Changing a nanobody against oxidized purine nucleoside triphosphate hydrolase

The target is oxidized purine nucleoside triphosphate hydrolase from Gammaproteobacteria.

Target sequence: MKPSHLKVRDIDWEGWQPDLTTTLMFVRRQREVLLIRKKTGLGKGKINGPGGKLEAQETPAECAVRETQEELNIVPINPVPRAELFFHAIDFPKILAFVFVADAFEGFPKESAEAMPLWTPMDALPFDQMWADDEFWLPQVLTDQSLKGWFSFVGDRLIDHEVIEGSVSF

Starting nanobody, numbered sequentially rather than by an antibody scheme: EVQLVESGGGLVQPGGSLRLSCVGSGRFSDAFIFGWYRQAPGQEPEFLARINSSGNTDYADSVKGRFTISRDLAKSTVYLQMDYLKPEDTAVYYCNAFNVEEDETAWGQGTQVTVSS

In silico complex, binder last:
């Protein structure tokens, strides 16, 4: 794909609208975070947080909890919004992601057809097996910082990014 | 699972118009996101237009105001109306469809558009 207008500063974020609205949920326990290895769909084979697409009439928090329950058989408790991430791409849909953190959950993580659970040390995140943007926002989210992030991609290659710390509400 | 076939390409003079069609082998739904791309010989593919599941559209700056993407889900067809064509629009034009429910992409085989006096 031609790289023109893939610098974050050159993208018209005022007129930007997502094609997909999604969530991510990061459940923490002590010094670990619950990640998944994706078995199907976008990012198959990569390590990510559980999440999925927002359904009609669903709040982002409701979506994040529902997707985590479907993928890992657990119910996160008191999810806290931490990040609003804007993913611009021309060779796949534009994605808005709402990121939540939870410090409690009910149930026991279980592998599903979509995902394999991985308790992962927060100080040893496997960025080389994750989407290229994650290293620029996930550590901050896991240390209770709130932020907005803007990212541009061609395929799975990160072209440009900008992250700004600040409160979020969703 | 969905197969796409483009048509409507051909030879047209500068300033002319063409309407490309992209017909799907299966039923389209409002969970599909459709796009049009083009590729000239020796160049990387170029994004042109997208229509998402809500019917919202995006256009590349190079074609904004000249090209219009639309869809007719009942006919399993996506269109690209191209007006005020220029020699630089000469390329093979491809449609694609992203199935939101299956997280799968399908591409057409392409149709040639040649803008030449």
């Amino acid at each position: 794909m031609k790289p023109s207008h893939l610098k974050v500063r050159d993208i018209d974020w005022e007129g930007w609208q997502p094609d997909l609205t999604t969530t991510l949920m990061f459940v923490r326990r002590q010094r670990e975070v619950l990640l998944i290895r994706k078995k199907t769909g976008l990012g198959k084979g990569k390590i990510n947080g559980p999440g999925g697409k927002l359904e009609a009439q669903e709040t982002p928090a409701e979506c994040a909890v529902r997707e985590t329950q479907e993928e890992l058989n657990i119910v996160p408790i008191n999810p806290v919004p931490r990040a609003e991430l804007f993913f611009h791409a021309i060779d796949f849909p534009k994605i808005l992601a709402f990121v939540f953190v939870a410090d409690a959950f009910e149930g026991f993580p279980k592998e599903s057809a979509e995902a394999m659970p991985l308790w992962t040390p927060m100080d040893a995140l496997p960025f080389d097996q994750m989407w290229a943007d994650d290293e620029f926002w996930l550590p901050q989210v896991l240390t209770d910082q709130s932020l907005k992030g803007w990212f541009s991609f061609v395929g799975d290659r990160l072209i440009d990014h900008e992250v700004i710390e600040g409160s979020v509400s969703f | 699972e969905v197969q796409l076939v483009e048509s409507g390409g051909g030879l047209v003079q500068p300033g002319g118009s063409l309407r490309l069609s992209c017909v799907g082998s299966g039923r389209f739904s409002d969970a599909f996101i459709f796009g049009w791309y083009r590729q000239a010989p020796g160049q990387e593919p170029e994004f042109l237009a997208r229509i998402n599941s809500s019917g919202n559209t995006d256009y590349a700056d190079s074609v904004k105001g000249r090209f219009t993407i639309s869809r007719d889900l009942a006919k399993s067809t996506v269109y690209l109306q191209m007006d005020y064509l220029k020699p630089e629009d000469t390329a093979v034009y491809y449609c694609n469809a992203f199935n939101v429910e299956e997280d799968e992409t399908a591409w057409g085989q392409g149709t040639q558009v040649t803008v030449s006096s």

Every structure and outcome here is a model's prediction, not a laboratory measurement.

Predicted binding goes down sharply with I33L/R50V. In the starting binder, I33 in CDR1 rests against the target's L20 and P93, while R50 in CDR2 makes a salt bridge with target D19 and a hydrogen bond to the backbone of target A89. The mutant cannot be placed reliably. Valine can make neither polar contact, but leucine also reshapes position 33, so the blame cannot be divided.

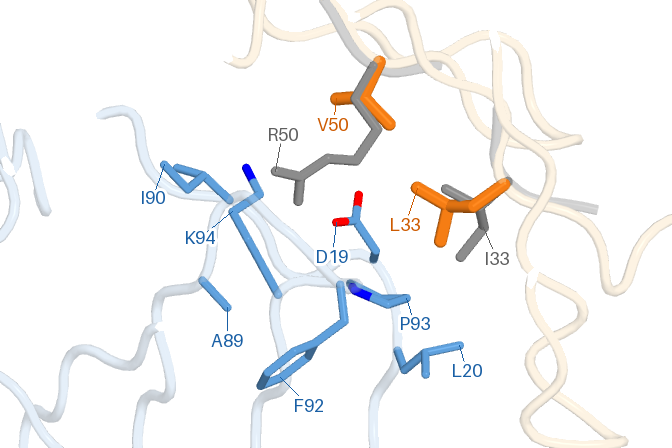
I33L/R50V overlaid on the earlier pose near target D19, L20, A89 and P93, with old side chains gray, new ones orange and target residues blue. Here and below, any dashes link polar atoms that lie close in one sampled model; only those that persist from model to model count as bonds in the text.

For I33T/D58E, the model reports severely impaired binding and no dependable pose. Threonine puts a hydroxyl where isoleucine met the target's nonpolar L20 and P93. Glutamate lengthens the CDR2 acid that pairs with target K94 and lies near the like-charged target D19. Either could upset the fit.

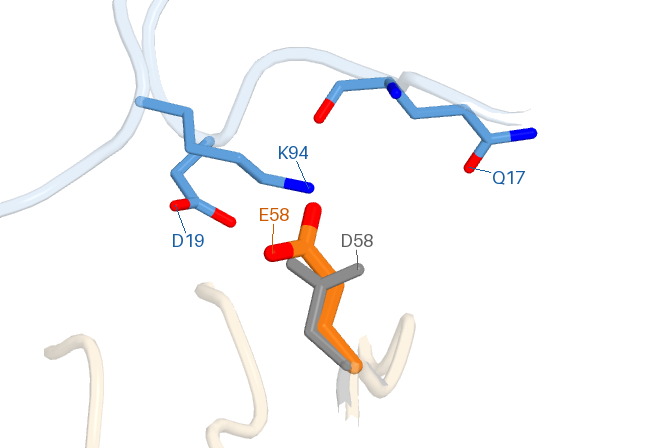
D58E overlaid on the earlier pose, with target Q17, D19 and K94.

R50L/V100A, compared with the incumbent (the best design so far, still the starting one), is predicted to reduce affinity greatly. Leucine removes the charge that pairs with target D19. In CDR3, alanine trims a valine that touches target L20 and K53. No clear pose emerges to separate the effects.

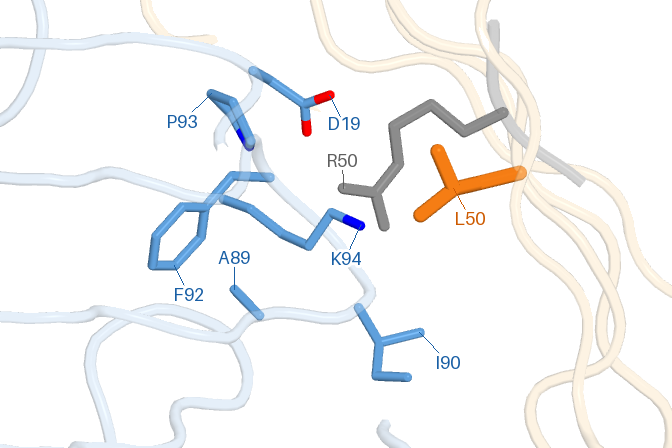
R50L with target D19, A89, I90 and K94.

With N56Q, predicted binding goes down. The binder's N56, in CDR2, has no lasting contact with the target, and the longer glutamine only grazes target Q17 and P18. These contacts do not explain the loss.

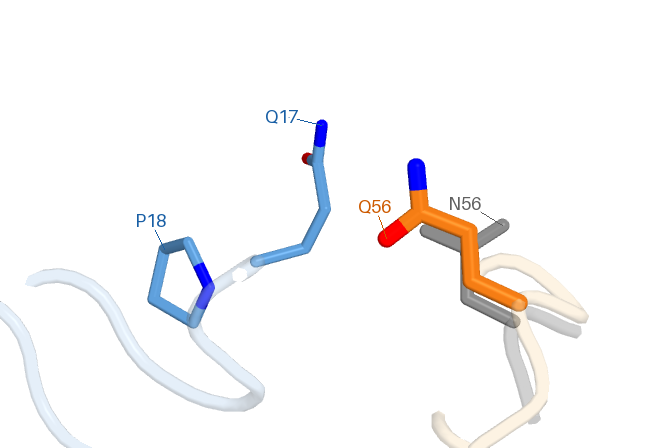
N56Q beside target Q17 and P18.

The model's verdict on R50Y is greatly impaired binding, with no trustworthy placement. This change stands alone, so position 50 is responsible. Tyrosine is large and can donate a hydrogen bond, but it has no positive charge for target D19, and its rigid ring probably cannot follow arginine's path to the target backbone at A89.

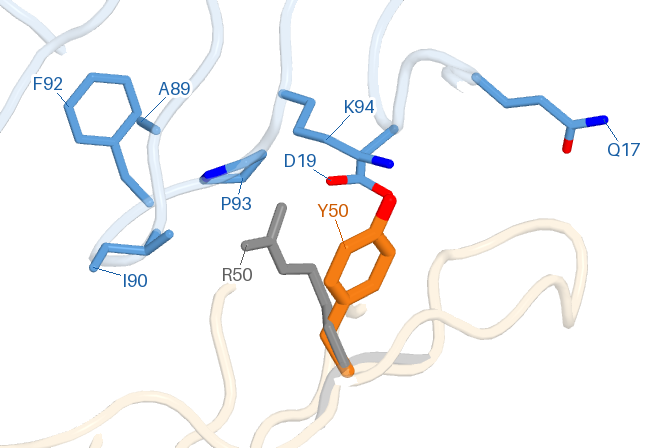
R50Y overlaid on the earlier pose, with target D19, A89, I90 and K94.

R50H/F98D is predicted to weaken affinity drastically, and the pose becomes uncertain. Histidine is shorter than arginine and mostly uncharged at neutral pH, making it a poor partner for target D19. In CDR3, aspartate replaces a ring that lies against target P93 with a charge that is costly to bury. Both are plausible causes.

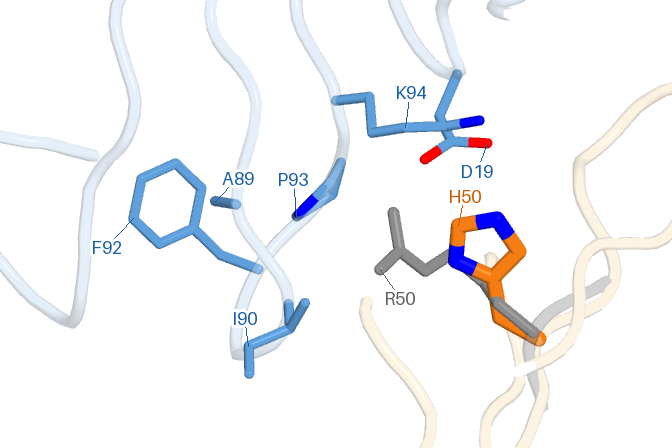
R50H overlaid on the earlier pose, with target D19, A89 and P93.

Predicted binding rises sharply with E102D. The binder's E102, in CDR3, makes no consistent contact, and the aspartate only brushes target G41, too little to account for the gain. An acid shorter by one methylene may favor a better loop shape, though that is conjecture. This mutant becomes the incumbent.

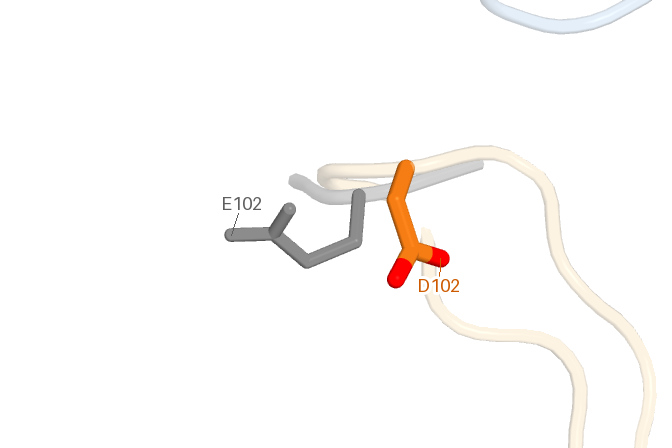
E102D, with no target residue close enough to be drawn.

For R50A/V100W, the model gives much poorer binding and no settled pose. In the incumbent, R50 pairs with target D19 and hydrogen-bonds to the backbone of target A89 and I90, despite the nearby positive charge of target K94. Alanine gives up those bonds. Tryptophan may also crowd target L20 and K53, where valine sat, but its effect cannot be read separately.

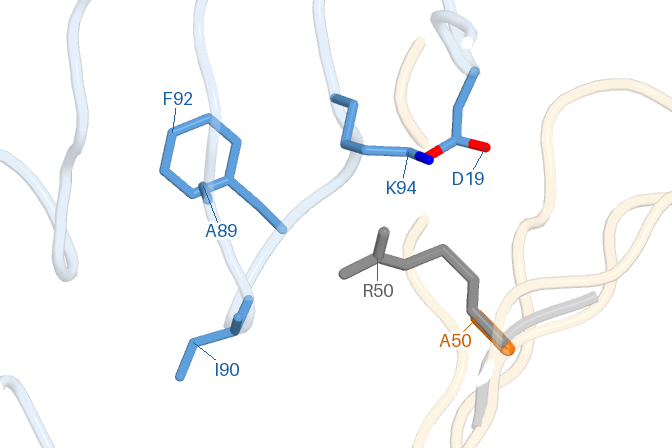
R50A overlaid on the earlier pose, with target D19, A89, I90 and K94.

N56Q/F98Y is predicted to enhance affinity over the incumbent. Binder position 56 goes from skimming target Q17 to skimming both Q17 and P18. Tyrosine at 98 keeps the ring contact with target P93 and adds target F92. The pose also shifts, bringing the binder's F32 in CDR1 against target D19, L20 and P93 and easing the like-charge encounter between binder R50 and target K94. In the binder's framework, Y37 loses its hydrogen bond to the backbone of target I90, and E44 stops leaning on target M1.

Since N56Q alone was unfavorable, F98Y is the likelier source of the gain, but that earlier test lacked E102D and the tyrosine is not tested by itself. Both changes are carried forward.

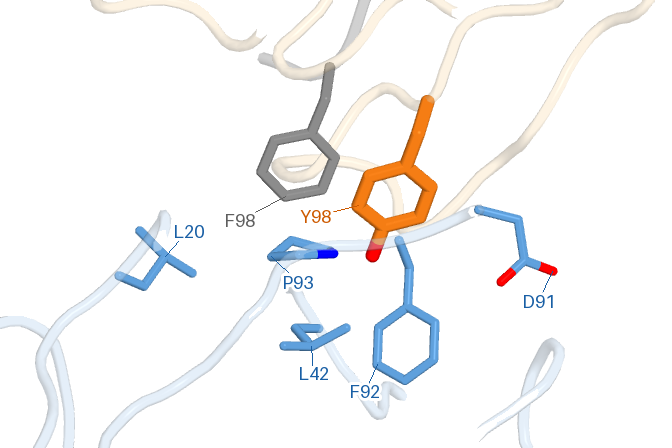
F98Y with target L20, L42, F92 and P93.

With Q56L/V100L, predicted binding goes up. Leucine at 56 lies snugly against target Q17, which glutamine only grazed. At binder position 100, valine has only faint contact with target G41 and L42 in the shifted pose, whereas the longer leucine reaches target L20. Each change plausibly buries more nonpolar surface, and the pair joins the incumbent without either earning sole credit.

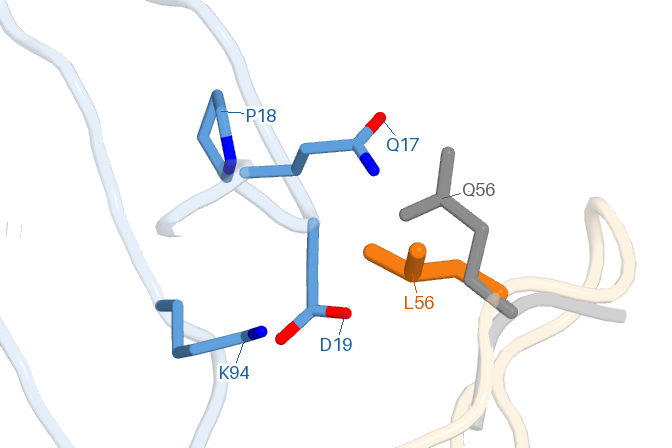
Q56L with target Q17, P18, D19 and K94.

The model finds binding essentially unaltered by D102L. In the incumbent, the binder's D102 hydrogen-bonds to target K44 through its backbone, while leucine makes only glancing contact there. Neither that bond nor the negative charge seems essential in this setting. With nothing gained, the incumbent keeps aspartate.

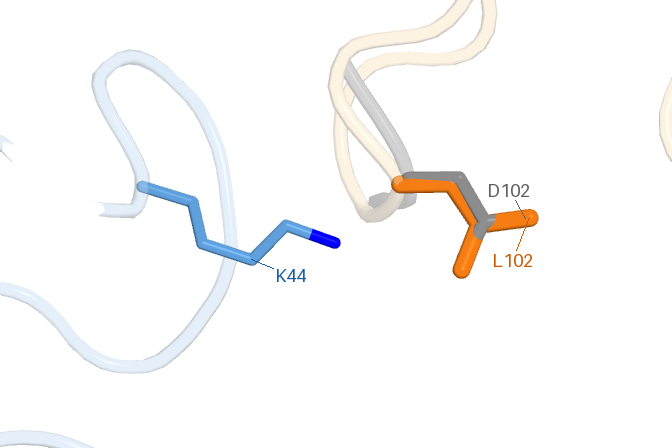
D102L beside target K44.

D58T/D102E is predicted to reduce affinity relative to the incumbent. Threonine at 58 turns the salt bridge with target K94 into an ordinary hydrogen bond. Glutamate at 102 retains the backbone bond to target K44, while the binder's framework residue P45 loses its backbone bond with target M1. The lost charge pairing may matter, but the mutant also reverses the favorable E102D change, so the cause is unresolved.

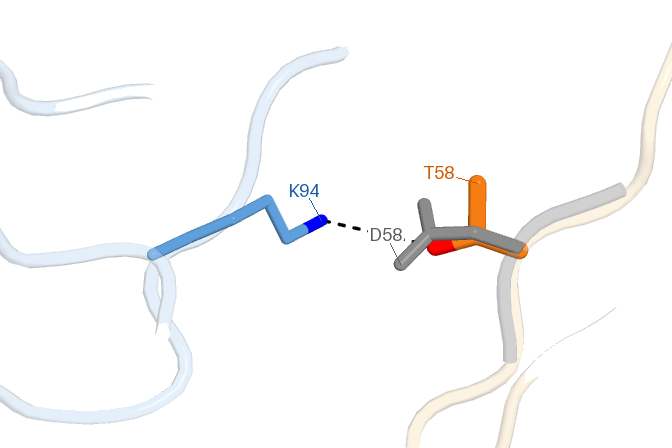
D58T beside target K94.

Predicted binding falls steeply with L100V/D102L. Valine at 100 still meets target L20 and also touches target K53, but leucine at 102 has no persistent contact, so the bond to target K44 is gone. The binder's R50 also stops resting against target K94. Because D102L alone was about neutral, the loss points to L100V or to the combination. Perhaps leucine at 100 holds CDR3 well enough to tolerate a change at 102, and valine does not.

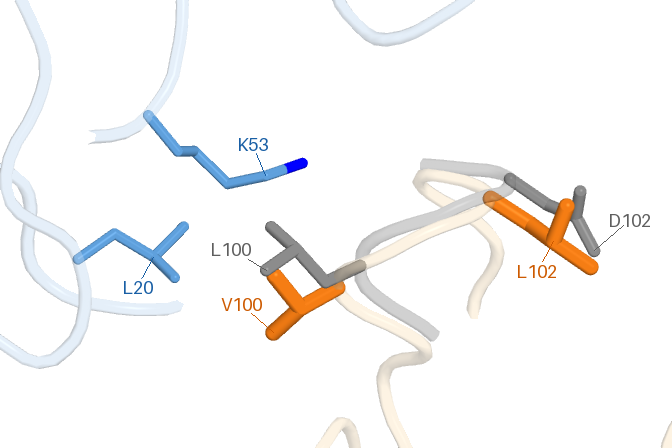
L100V/D102L with target L20 and K53, the old binder overlaid on the new pose.

For R50W/L56F, the model reports badly impaired binding and cannot settle on a pose. The incumbent's R50 now pairs with target D19, hydrogen-bonds to the backbone of target A89, I90 and F92, and lies against target I90 and K94. Tryptophan supplies bulk but cannot reproduce that polar network. Phenylalanine replaces the leucine touching target Q17, and its own effect is unknown.

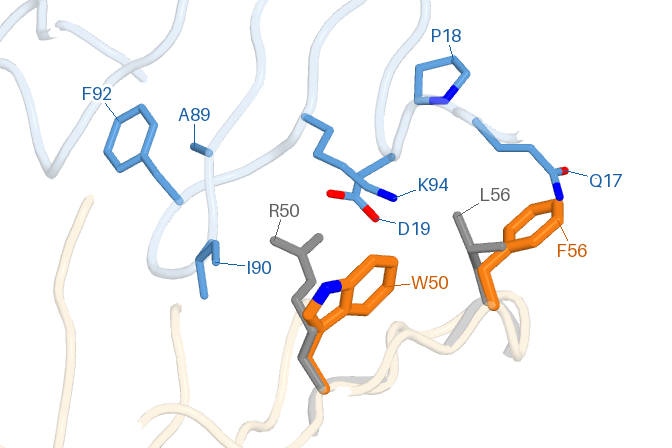
R50W/L56F overlaid on the earlier pose, with target Q17, D19, A89 and I90.

R50M is predicted to cut affinity heavily, leaving no reliable pose. Methionine is long and flexible, so it resembles arginine's stalk without the charged, hydrogen-bonding tip. The result suggests that nonpolar contact with target I90 and K94 is not enough, and that the bonds to target D19 and the neighboring backbone are what count.

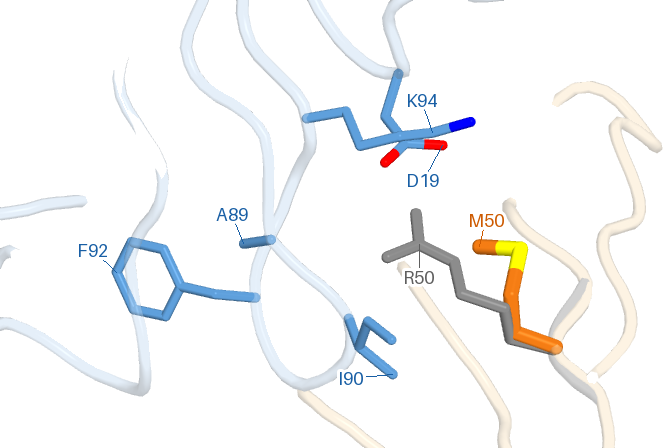
R50M overlaid on the earlier pose, with target D19, A89, I90 and F92.

With F32L/I33R, predicted binding drops sharply and the placement becomes uncertain. In the incumbent's CDR1, F32 covers target D19, L20 and P93, and I33 sits against target F92 and P93. Leucine gives up the broad ring, and arginine brings a long, charged side chain to a largely nonpolar patch. Either could disrupt it.

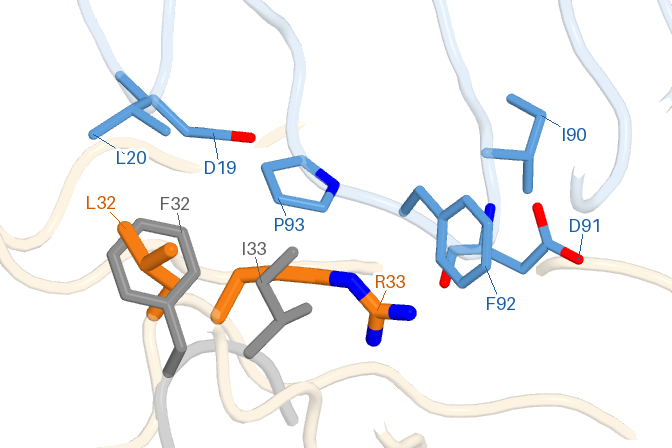
F32L/I33R with target D19, L20, F92 and P93.

The model's result for R50V is severely impaired binding, again without a credible pose. Short, nonpolar valine offers nothing to target D19 or the backbone of target A89, I90 and F92. It is damaging without I33L, so the earlier mutant that combined them says little about leucine at 33.

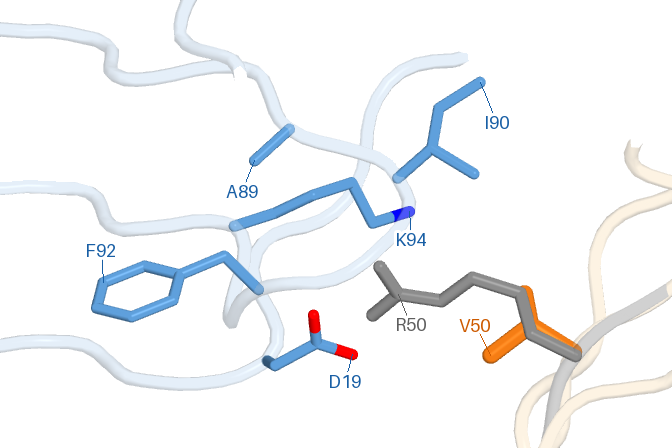
R50V overlaid on the earlier pose, with target D19, A89, I90 and F92.

The best design overall carries N56L/F98Y/V100L/E102D. It is predicted to bind far better than the starting nanobody, with a confidently modelled interface.

Final sequence: EVQLVESGGGLVQPGGSLRLSCVGSGRFSDAFIFGWYRQAPGQEPEFLARINSSGLTDYADSVKGRFTISRDLAKSTVYLQMDYLKPEDTAVYYCNAYNLEDDETAWGQGTQVTVSS

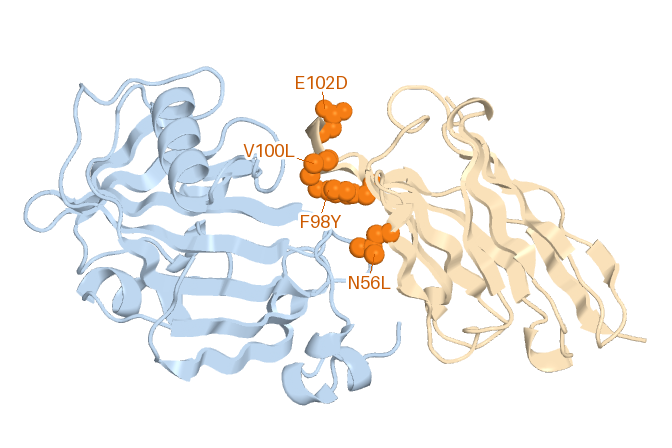
The whole final complex, with the target pale blue, the binder pale orange and the side chains that differ from the start as orange spheres.

Above all, the predictions favor arginine at binder position 50, where it pairs with target D19 and bonds to the backbone of target A89, I90 and F92. Tyrosine, methionine and valine each abolish a dependable pose on their own, and every double mutant that removes the arginine does the same. Nearby, the best design keeps N52 hydrogen-bonded to target D19, D58 paired with target K94, and framework F47 against target I90.

Around target L20, F92 and P93, the predictions favor nonpolar and aromatic binder side chains: F32, I33, Y98 and L100. The binder's L56 adds similar contact with target Q17. Polar or charged replacements at 33 and 98, a smaller side chain at 32 or 100, and departures from aspartate at 58 all appear in unfavorable mutants. Each came with another change, so they are cautions rather than firm rules.

Along the target loop from G41 to K44, the binder's E101, D102 and D103 make hydrogen bonds involving backbone atoms, and D103 also rests against target G41 and L42. Here the predictions favor aspartate over glutamate at 102, and they tolerate leucine there alongside L100 but not V100, which suggests that the shape of CDR3 matters more than the charge at that position.